Researcher: The target is a DUF551 domain-containing protein, or one domain of it: MSEWISLKKERPGDEHDGRYLIIYTWSSARLNFIVEADIWLGSQFEFWGDKVSHWMLLPEPPDA

The starting binder is an antibody Fv: VH: QVQLVQSGAEVKKPGSSVKVSCKASGGYYYLFVISWVRQAPGQGLEYLGWISFLSGDTKYNEKFKGRVTITADKSTSTAYMELSSLRSEDTAVYYCARSMLFHDGKFSSLYWGQGTMVTVSS VL: DVVMTQSPLSLPVTLGQPASISCRSSQSLLDDDGITLLYWFQQRPGQSPRRLIYKVSNRYSGVPDRFSGSGSGTDFTLKISRVEAEDVGVYYCMQGLQTPLTFGQGTKLEIK

Structure prediction before any mutation:
């Protein structure tokens, strides 16, 4: 399992374009950081965009 | 890379049913919801409903209450939309589209399949 | 349901000239995390819709930079700075804030 990767240090590679990653992001609605899946679009995450600080690889699902 | 491939065109008689398939390939399809949208000839887009591959949860547009059934088969990565009691006004292209459903019921944009023409005629 | 209203519904444009399409929602599309869930699609003749703009102003990969989106709250605009022949088609806005997902009526862009 990979650890959290800071977007300031390393962006997802091209192999992740259009794919889900696990992200660490700030939620104003919850007044806390949250962990969620989001789609990497090559320049930013589709939903959370610039609110994302860290990413990691999506684990295999518990039931395939 | 990720694709949605739909079943072929159908010609149906009024009162019958049609079942359109939508096979998802590539990536982590189990995180997607599959939405169904139709477009009558020369008309705009009309939302039918969605299904989650992960949970099996569905939601339908009330306009189609009782006529639409959306299902999914995880083992084949395929979603289905069945529309019953067909009428001539159900003639349309039926699209599946994938998106992500986020917290509080919010959606990402739609990535569209190629569409399936369903013609209902006497 | 959130009602999405586009204008104009028909947009004839001379090649090389700008085009502007308006989309209005019956309620704000800004969510409680500060994200505005407004999307644009392009449907070329005989094709399925393709993604154009997400979250008001962000282009998907492969979308030319002559396309731009703007707006906030309930008022949104798609602009094409210099219309090309390949831009012919119908443009739809969509809201992603709540189900049922709803679309504008479409704007048919054609070359004069």
């Amino acid at each position: 399992m990979s650890e959290w990767i800071s977007l300031k240090k390393e962006r997802p590679g091209d192999e992740h374009d259009g794919r889900y990653l696990i992200i660490y992001t700030w939620s104003s609605a919850r007044l806390n950081f949250i962990v969620e899946a989001d789609i990497w679009l090559g320049s930013q995450f589709e939903f959370w965009g610039d609110k994302v600080s860290h990413w990691m690889l999506l684990p295999e699902p518990p039931d395939a | 890379q990720v694709q949605l491939v739909q079943s072929g065109a159908e010609v149906k008689k009024p009162g019958s049913s049609v079942k359109v398939s939508c096979k998802a390939s590539g990536g982590y399809y189990y995180l997607f919801v599959i939405s169904w949208v139709r477009q009558a000839p020369g008309q705009g887009l009309e939302y039918l409903g969605w299904i989650s591959f992960l949970s099996g949860d569905t939601k339908y547009n009330e306009k189609f209450k009782g006529r639409v059934t959306i299902t999914a088969d995880k083992s084949t990565s395929t979603a289905y939309m069945e529309l019953s009691s067909l009428r001539s006004e159900d003639t349309a292209v039926y699209y599946c589209a994938r998106s992500m459903l986020f917290h509080d019921g919010k959606f990402s944009s739609l990535y569209w399949g190629q569409g399936t023409m369903v013609t209902v005629s006497s | 349901d959130v009602v999405m209203t586009q204008s104009p519904l028909s947009l004839p444009v001379t090649l090389g000239q700008p085009a502007s399409i308006s989309c209005r929602s019956s309620q704000s599309l800004l969510d409680d995390d500060g994200i505005t869930l407004l999307y644009w699609f392009q449907q070329r003749p005989g094709q399925s819709p393709r993604r154009l703009i997400y979250k008001v102003s962000n282009r998907y990969s492969g979308v030319p930079d002559r396309f731009s989106g703007s707006g906030s709250g309930t008022d949104f605009t798609l602009k094409i700075s210099r219309v090309e022949a390949e831009d012919v088609g119908v443009y739809y806005c969509m809201q992603g804030l709540q189900t049922p997902l709803t679309f504008g009526q479409g704007t048919k862009l054609e070359i004069k």

Where do they meet?

Modeller: Heavy-chain loops cover the target's Y20, E36, A37, L58 and P61. The light chain meets S27 to A29, L41, Q44, E46, W48 and K51, and both chains surround F47. Binder residues carry H: or L: and are numbered sequentially along each chain; target residues have no prefix. Every complex here is a computed model, and every outcome is predicted from those models, not measured.

Researcher: The starting design is our incumbent, the best so far. What does the step H:Y30→L / H:K106→E / L:D32→P / L:K55→R do?

Modeller: Predicted binding is essentially unchanged, so the incumbent stays. In CDR-L2, L:R55 keeps lysine's hydrogen bonds to the E46 and F47 backbone and adds others to Q44 and the F45 backbone. H:L30 lets go of P61, while H:E106 and L:P32 still rest on F47 and A29, respectively. Gains and losses may cancel.

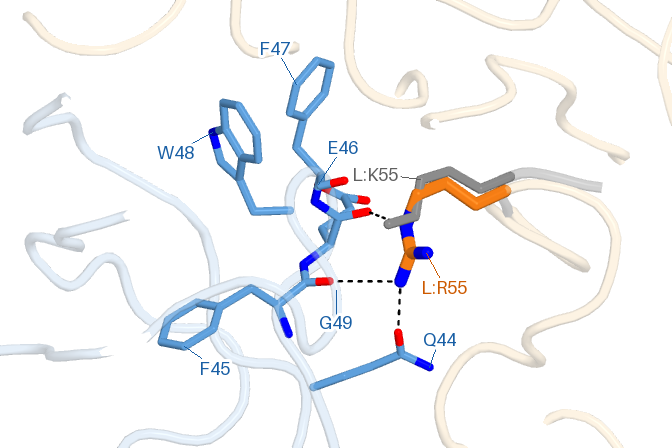
L:K55→R beside Q44 to G49, with the old side chain gray, the new one orange and target residues blue. Here and below, any dashes link polar atoms that lie close in one sampled model; the description keeps to bonds found in a majority of the models.

Researcher: And H:H103→N / L:K55→W?

Modeller: It ranks far lower. No reliable binding arrangement emerges, so the new contacts are unknown. A bulky indole probably cannot reproduce the backbone bonds that lysine and arginine make, but replacing H:H103, which grazes R30 and E36, may also matter.

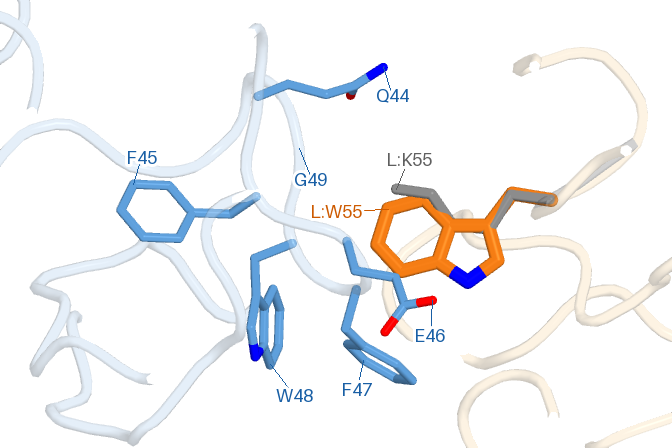
L:K55→W laid onto the earlier design's pose, beside Q44 to G49.

Researcher: What about H:F32→M / H:S109→R?

Modeller: Predicted binding is sharply reduced, again without a trustworthy complex. In the incumbent, H:F32 only brushes Y20, as H:S109 does E46. Arginine might seem a natural partner for that glutamate, but may not fit a serine's space. The contacts cannot settle the cause.

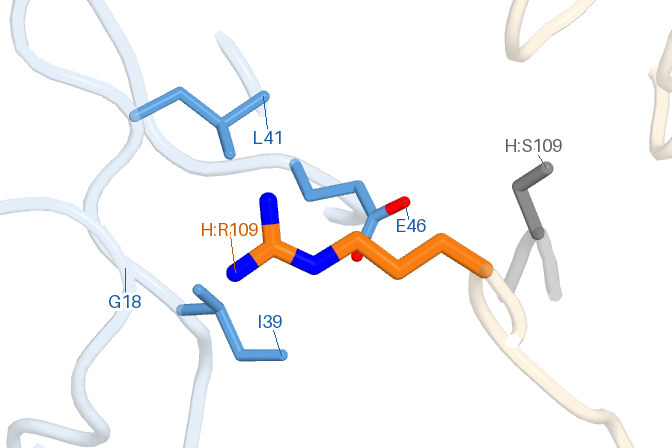
H:S109→R near I39, L41 and E46.

Researcher: How does H:L31→I / H:F32→Y / H:M100→L / H:F102→L fare?

Modeller: It outperforms the start in silico and becomes the incumbent. In CDR-H1, H:I31 adds A37 to its Y20 and L58 contacts, and H:Y32 settles against Y20. In CDR-H3, H:L100 holds Y20 and A37 and reaches D38, while H:L102 keeps F47 but leaves E36. Branched aliphatic side chains may fit this strand surface more closely, though no single swap can take the credit.

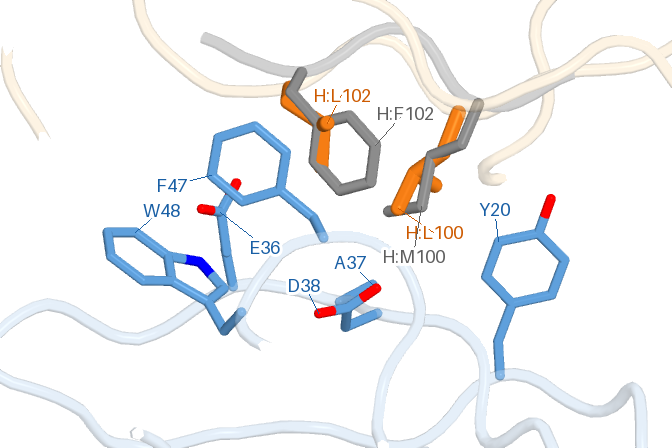
H:M100→L / H:F102→L with Y20, E36 to D38 and F47.

Researcher: What follows from L:N58→D / L:Y60→H in CDR-L2?

Modeller: The predicted effect is negative. L:D58 preserves the hydrogen bond to Q44. Tyrosine at L:60 lies against L41 and bonds to E46, whereas histidine only skims L41, so its shorter reach is the likelier cause.

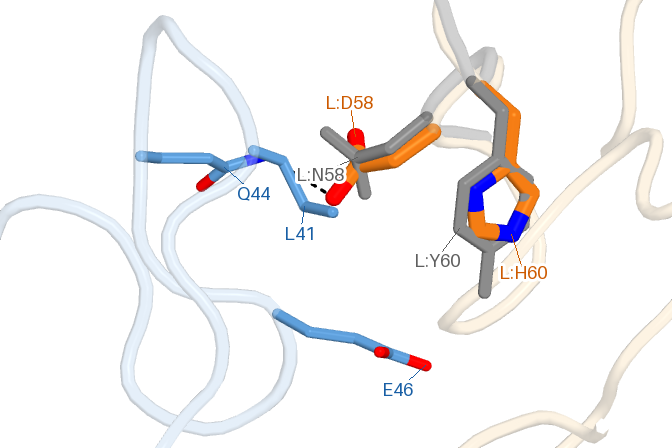
L:N58→D / L:Y60→H with L41, Q44 and E46.

Researcher: And H:Y28→L / H:L100→Y / H:Y111→W / L:I35→W?

Modeller: This step is expected to hurt considerably. H:28 trades P61 and a hydrogen bond to E60 for contact with L58. H:Y100 bonds to E36 but leaves D38, L:W35 adds K51, and H:111 has no stable contact either way. Contacts with Q44 and E46 disappear elsewhere, suggesting that the larger rings disturb the fit.

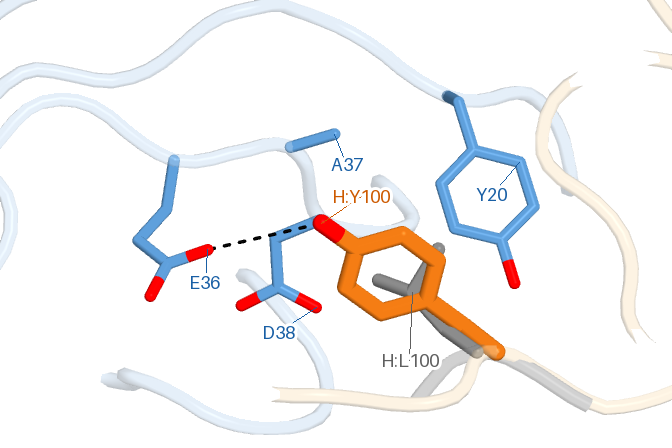
H:L100→Y among Y20, E36, A37 and D38.

Researcher: What does H:Y28→N / H:L100→I / H:L102→F / H:D104→E give?

Modeller: It ranks lower. H:28 again exchanges E60 and P61 for L58, and H:I100 loses D38. H:F102 gains E36 and D38, but neighbouring H:H103 comes off F47. H:E104 retains the salt bridge to R30, so the other swaps look more suspect.

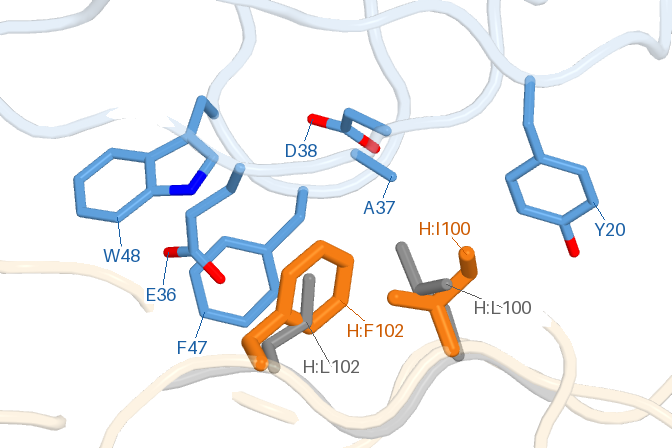
H:L100→I / H:L102→F with Y20, E36 to D38 and F47.

Researcher: How about H:H103→R / L:I35→V?

Modeller: It underperforms in silico. Histidine bonds to E36 and leans on F47 and W48. Arginine forms a salt bridge with E36 and bonds to the V35 backbone, but abandons both rings and approaches the positive R30. In CDR-L1, the smaller L:V35 loses W48. Repulsion and thinner packing could both contribute.

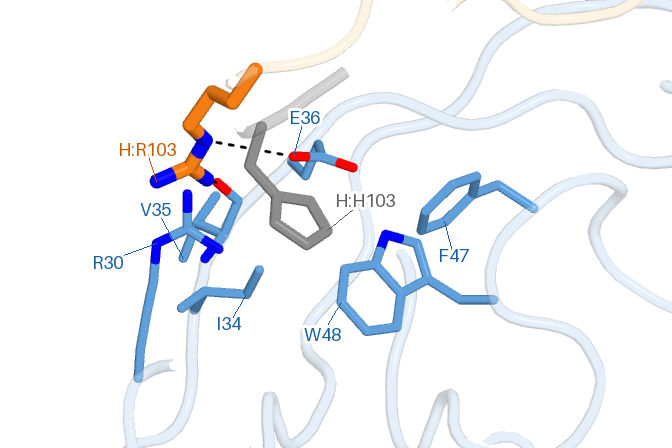
H:H103→R with R30, V35, E36, F47 and W48.

Researcher: And H:Y32→F / H:K106→R?

Modeller: Predicted binding is improved, making this the incumbent. H:32 returns to phenylalanine and stays on Y20, while H:R106 lies on F47 as lysine does, so their own contacts do not explain the gain. Arginine's flat guanidinium may suit that ring better, but the swaps are not separated. Elsewhere, H:Y28 gains Y20, H:L102 gains W48, and H:H103 leaves F47 and W48 to bond with R30.

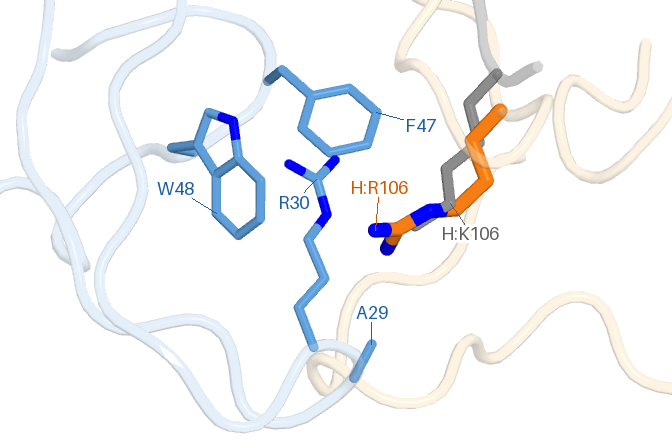
H:K106→R near A29, R30, F47 and W48.

Researcher: What happens with H:Y28→W / H:F32→Y / L:I35→F / L:Y60→V?

Modeller: It ranks far below the incumbent. L:V60 gives up L41 and E46, and L:N58 loses its bond to Q44. H:W28 retains L58 but loses Y20 and a hydrogen bond to R19. H:Y32 and L:F35 keep their positions' partners, which points toward the two removed tyrosines.

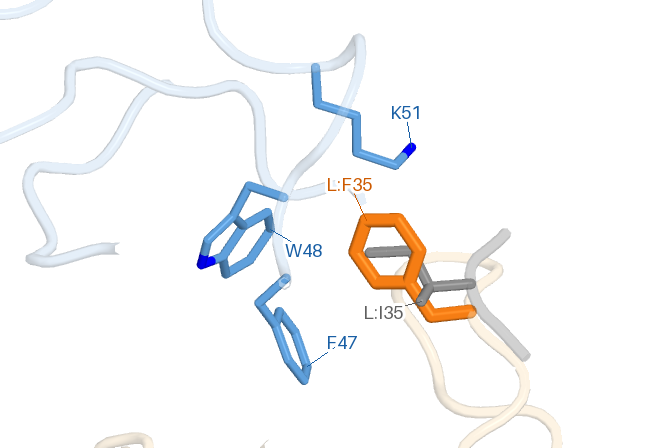
L:I35→F beside F47, W48 and K51.

Researcher: And H:Y30→F / H:L100→M / H:H103→Y / L:D33→M?

Modeller: The predicted effect is strongly negative, with no dependable pose to inspect. In the incumbent, L:D33 in CDR-L1 hydrogen-bonds to S27 and the backbone of S28 and A29, a role methionine's side chain cannot fill. That is a plausible cause, but H:Y30's bond to the P59 backbone, H:H103's bond to R30 and H:L100's packing are also at stake.

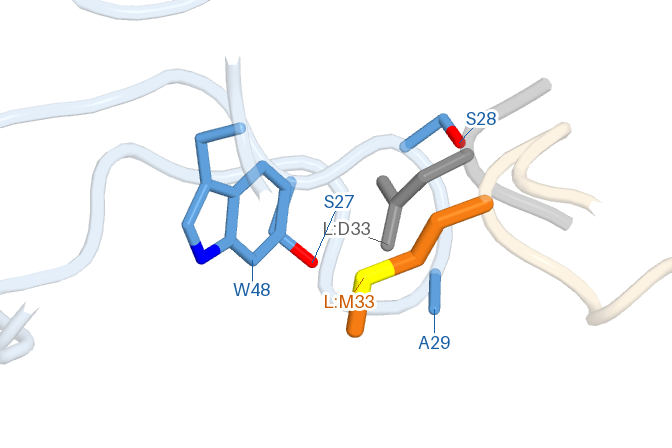
L:D33→M with S27, S28, A29 and W48.

Researcher: How does H:S108→Y / L:Y54→S compare?

Modeller: Predicted binding is greatly reduced. The framework residue L:Y54 spans L41, Q44 and E46, bonding to Q44; serine keeps only E46. In CDR-H3, H:108 goes from scarcely meeting E46 and F47 to pressing on both and on D38, and bonds to the A37 backbone. H:L100 loses D38, perhaps crowded out.

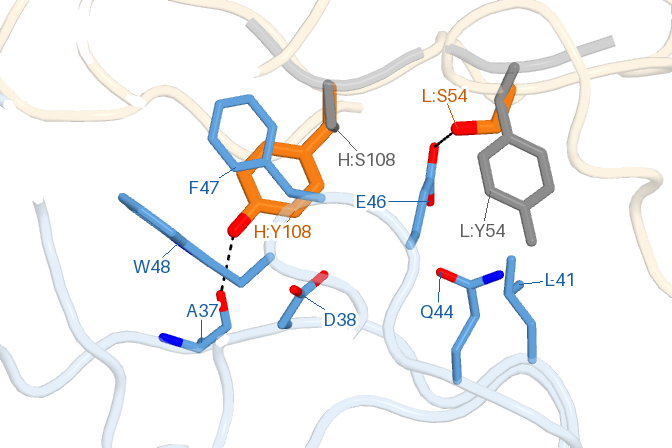
H:S108→Y / L:Y54→S with A37, D38, L41, Q44, E46 and F47.

Researcher: What about H:Y30→F / H:S108→Y?

Modeller: It underperforms by a wide margin in silico. H:F30 keeps P61 but loses L58 and, lacking a hydroxyl, the P59 bond. H:Y108 again makes many contacts, now including a bond to D38, while H:I31 loses L58 and H:L102 loses W48. Both steps containing it fall steeply, suggesting that its bulk displaces useful packing, although neither isolates it.

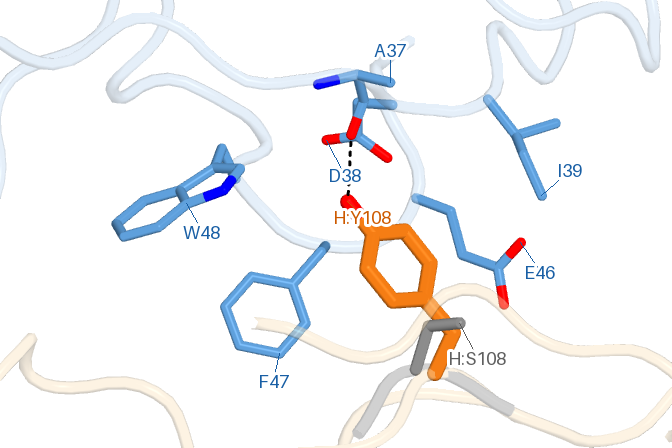
H:S108→Y among A37, D38, E46 and F47.

Researcher: And H:Y30→N / L:D31→G?

Modeller: The pair is expected to hurt. The short H:N30 loses L58, P59 and P61, though H:Y29 picks up P61. L:D31 only grazes F47, but glycine removes that touch and may loosen CDR-L1.

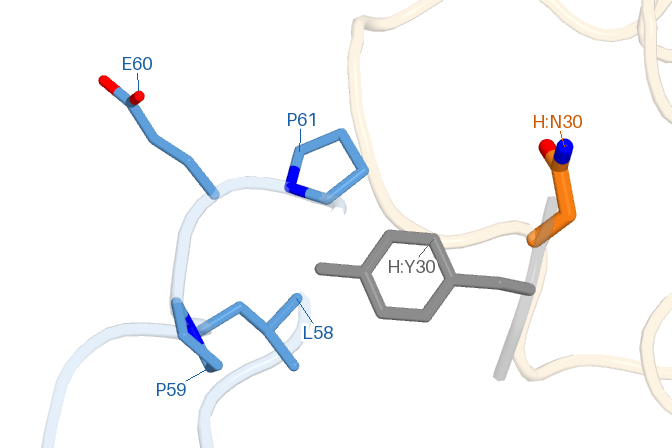
H:Y30→N beside L58 to P61.

Researcher: What does H:Y30→N / H:I31→L / H:F53→M / H:L102→F do?

Modeller: It ranks lower. H:N30 again disengages; H:Y28 and H:Y29 take over its partners, but H:Y28 leaves Y20 and L58. H:F102 trades W48 for E36. H:L31 keeps Y20 and L58, and H:53 in CDR-H2 has no lasting contact either way. The rearranged packing may account for the drop.

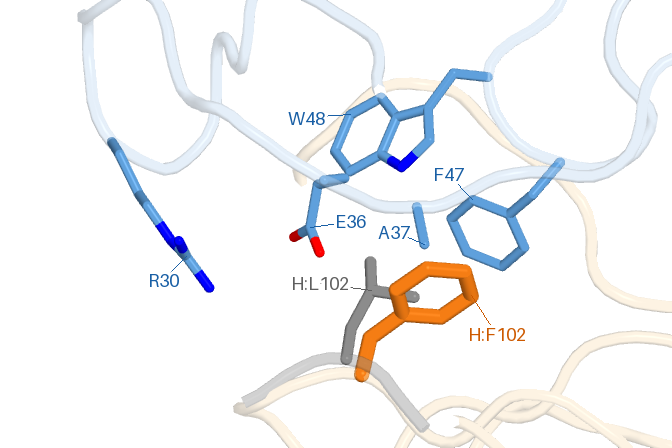
H:L102→F near E36, F47 and W48.

Researcher: Which design is best overall?

Modeller: The one carrying H:L31→I / H:M100→L / H:F102→L / H:K106→R, with H:F32 restored. It ranks far higher than the start, and its interface is predicted with moderate confidence.

Its sequence is: VH: QVQLVQSGAEVKKPGSSVKVSCKASGGYYYIFVISWVRQAPGQGLEYLGWISFLSGDTKYNEKFKGRVTITADKSTSTAYMELSSLRSEDTAVYYCARSLLLHDGRFSSLYWGQGTMVTVSS VL: DVVMTQSPLSLPVTLGQPASISCRSSQSLLDDDGITLLYWFQQRPGQSPRRLIYKVSNRYSGVPDRFSGSGSGTDFTLKISRVEAEDVGVYYCMQGLQTPLTFGQGTKLEIK

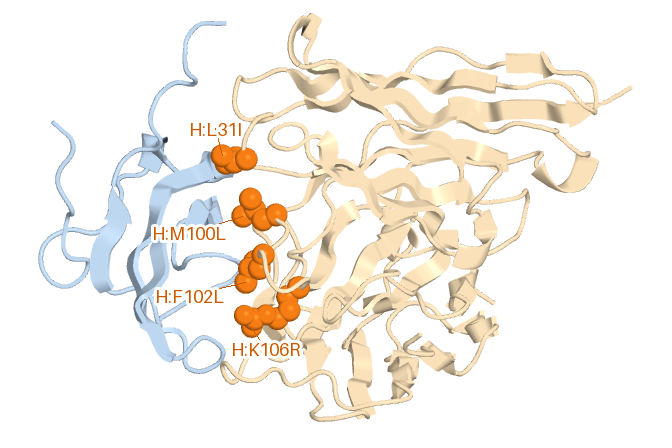
The final complex, with the target pale blue, the binder pale orange and side chains that differ from the start as orange spheres.

Researcher: What does this target want from a binder?

Modeller: The predictions favor moderately sized hydrophobic side chains on two patches: H:I31 and H:L100 around Y20, alongside an aromatic at H:32, and H:L102, L:I35 and L:L37 around F47, joined by H:R106.

Around these, they favor polar groups with the reach to form hydrogen bonds: L:D33 at S27 to A29, lysine or arginine at L:55 for the E46 and F47 backbone, and H:H103 with the acidic H:D104 at R30. Tyrosines supply both packing and bonding, with L:Y54 and L:Y60 at L41, Q44 and E46, and H:Y28 and H:Y30 around Y20 and L58 to P61. Losing H:Y30 is tolerated only in the starting design, where it touches just P61.

They disfavor shortening those tyrosines, removing the L:D33 carboxylate, putting a positive charge beside R30, and forcing large rings into H:100, H:102, H:108, L:35 or L:55. Every step combines swaps, so these preferences are inferences, but new contacts at one position repeatedly come with lost ones elsewhere and weaker predicted binding.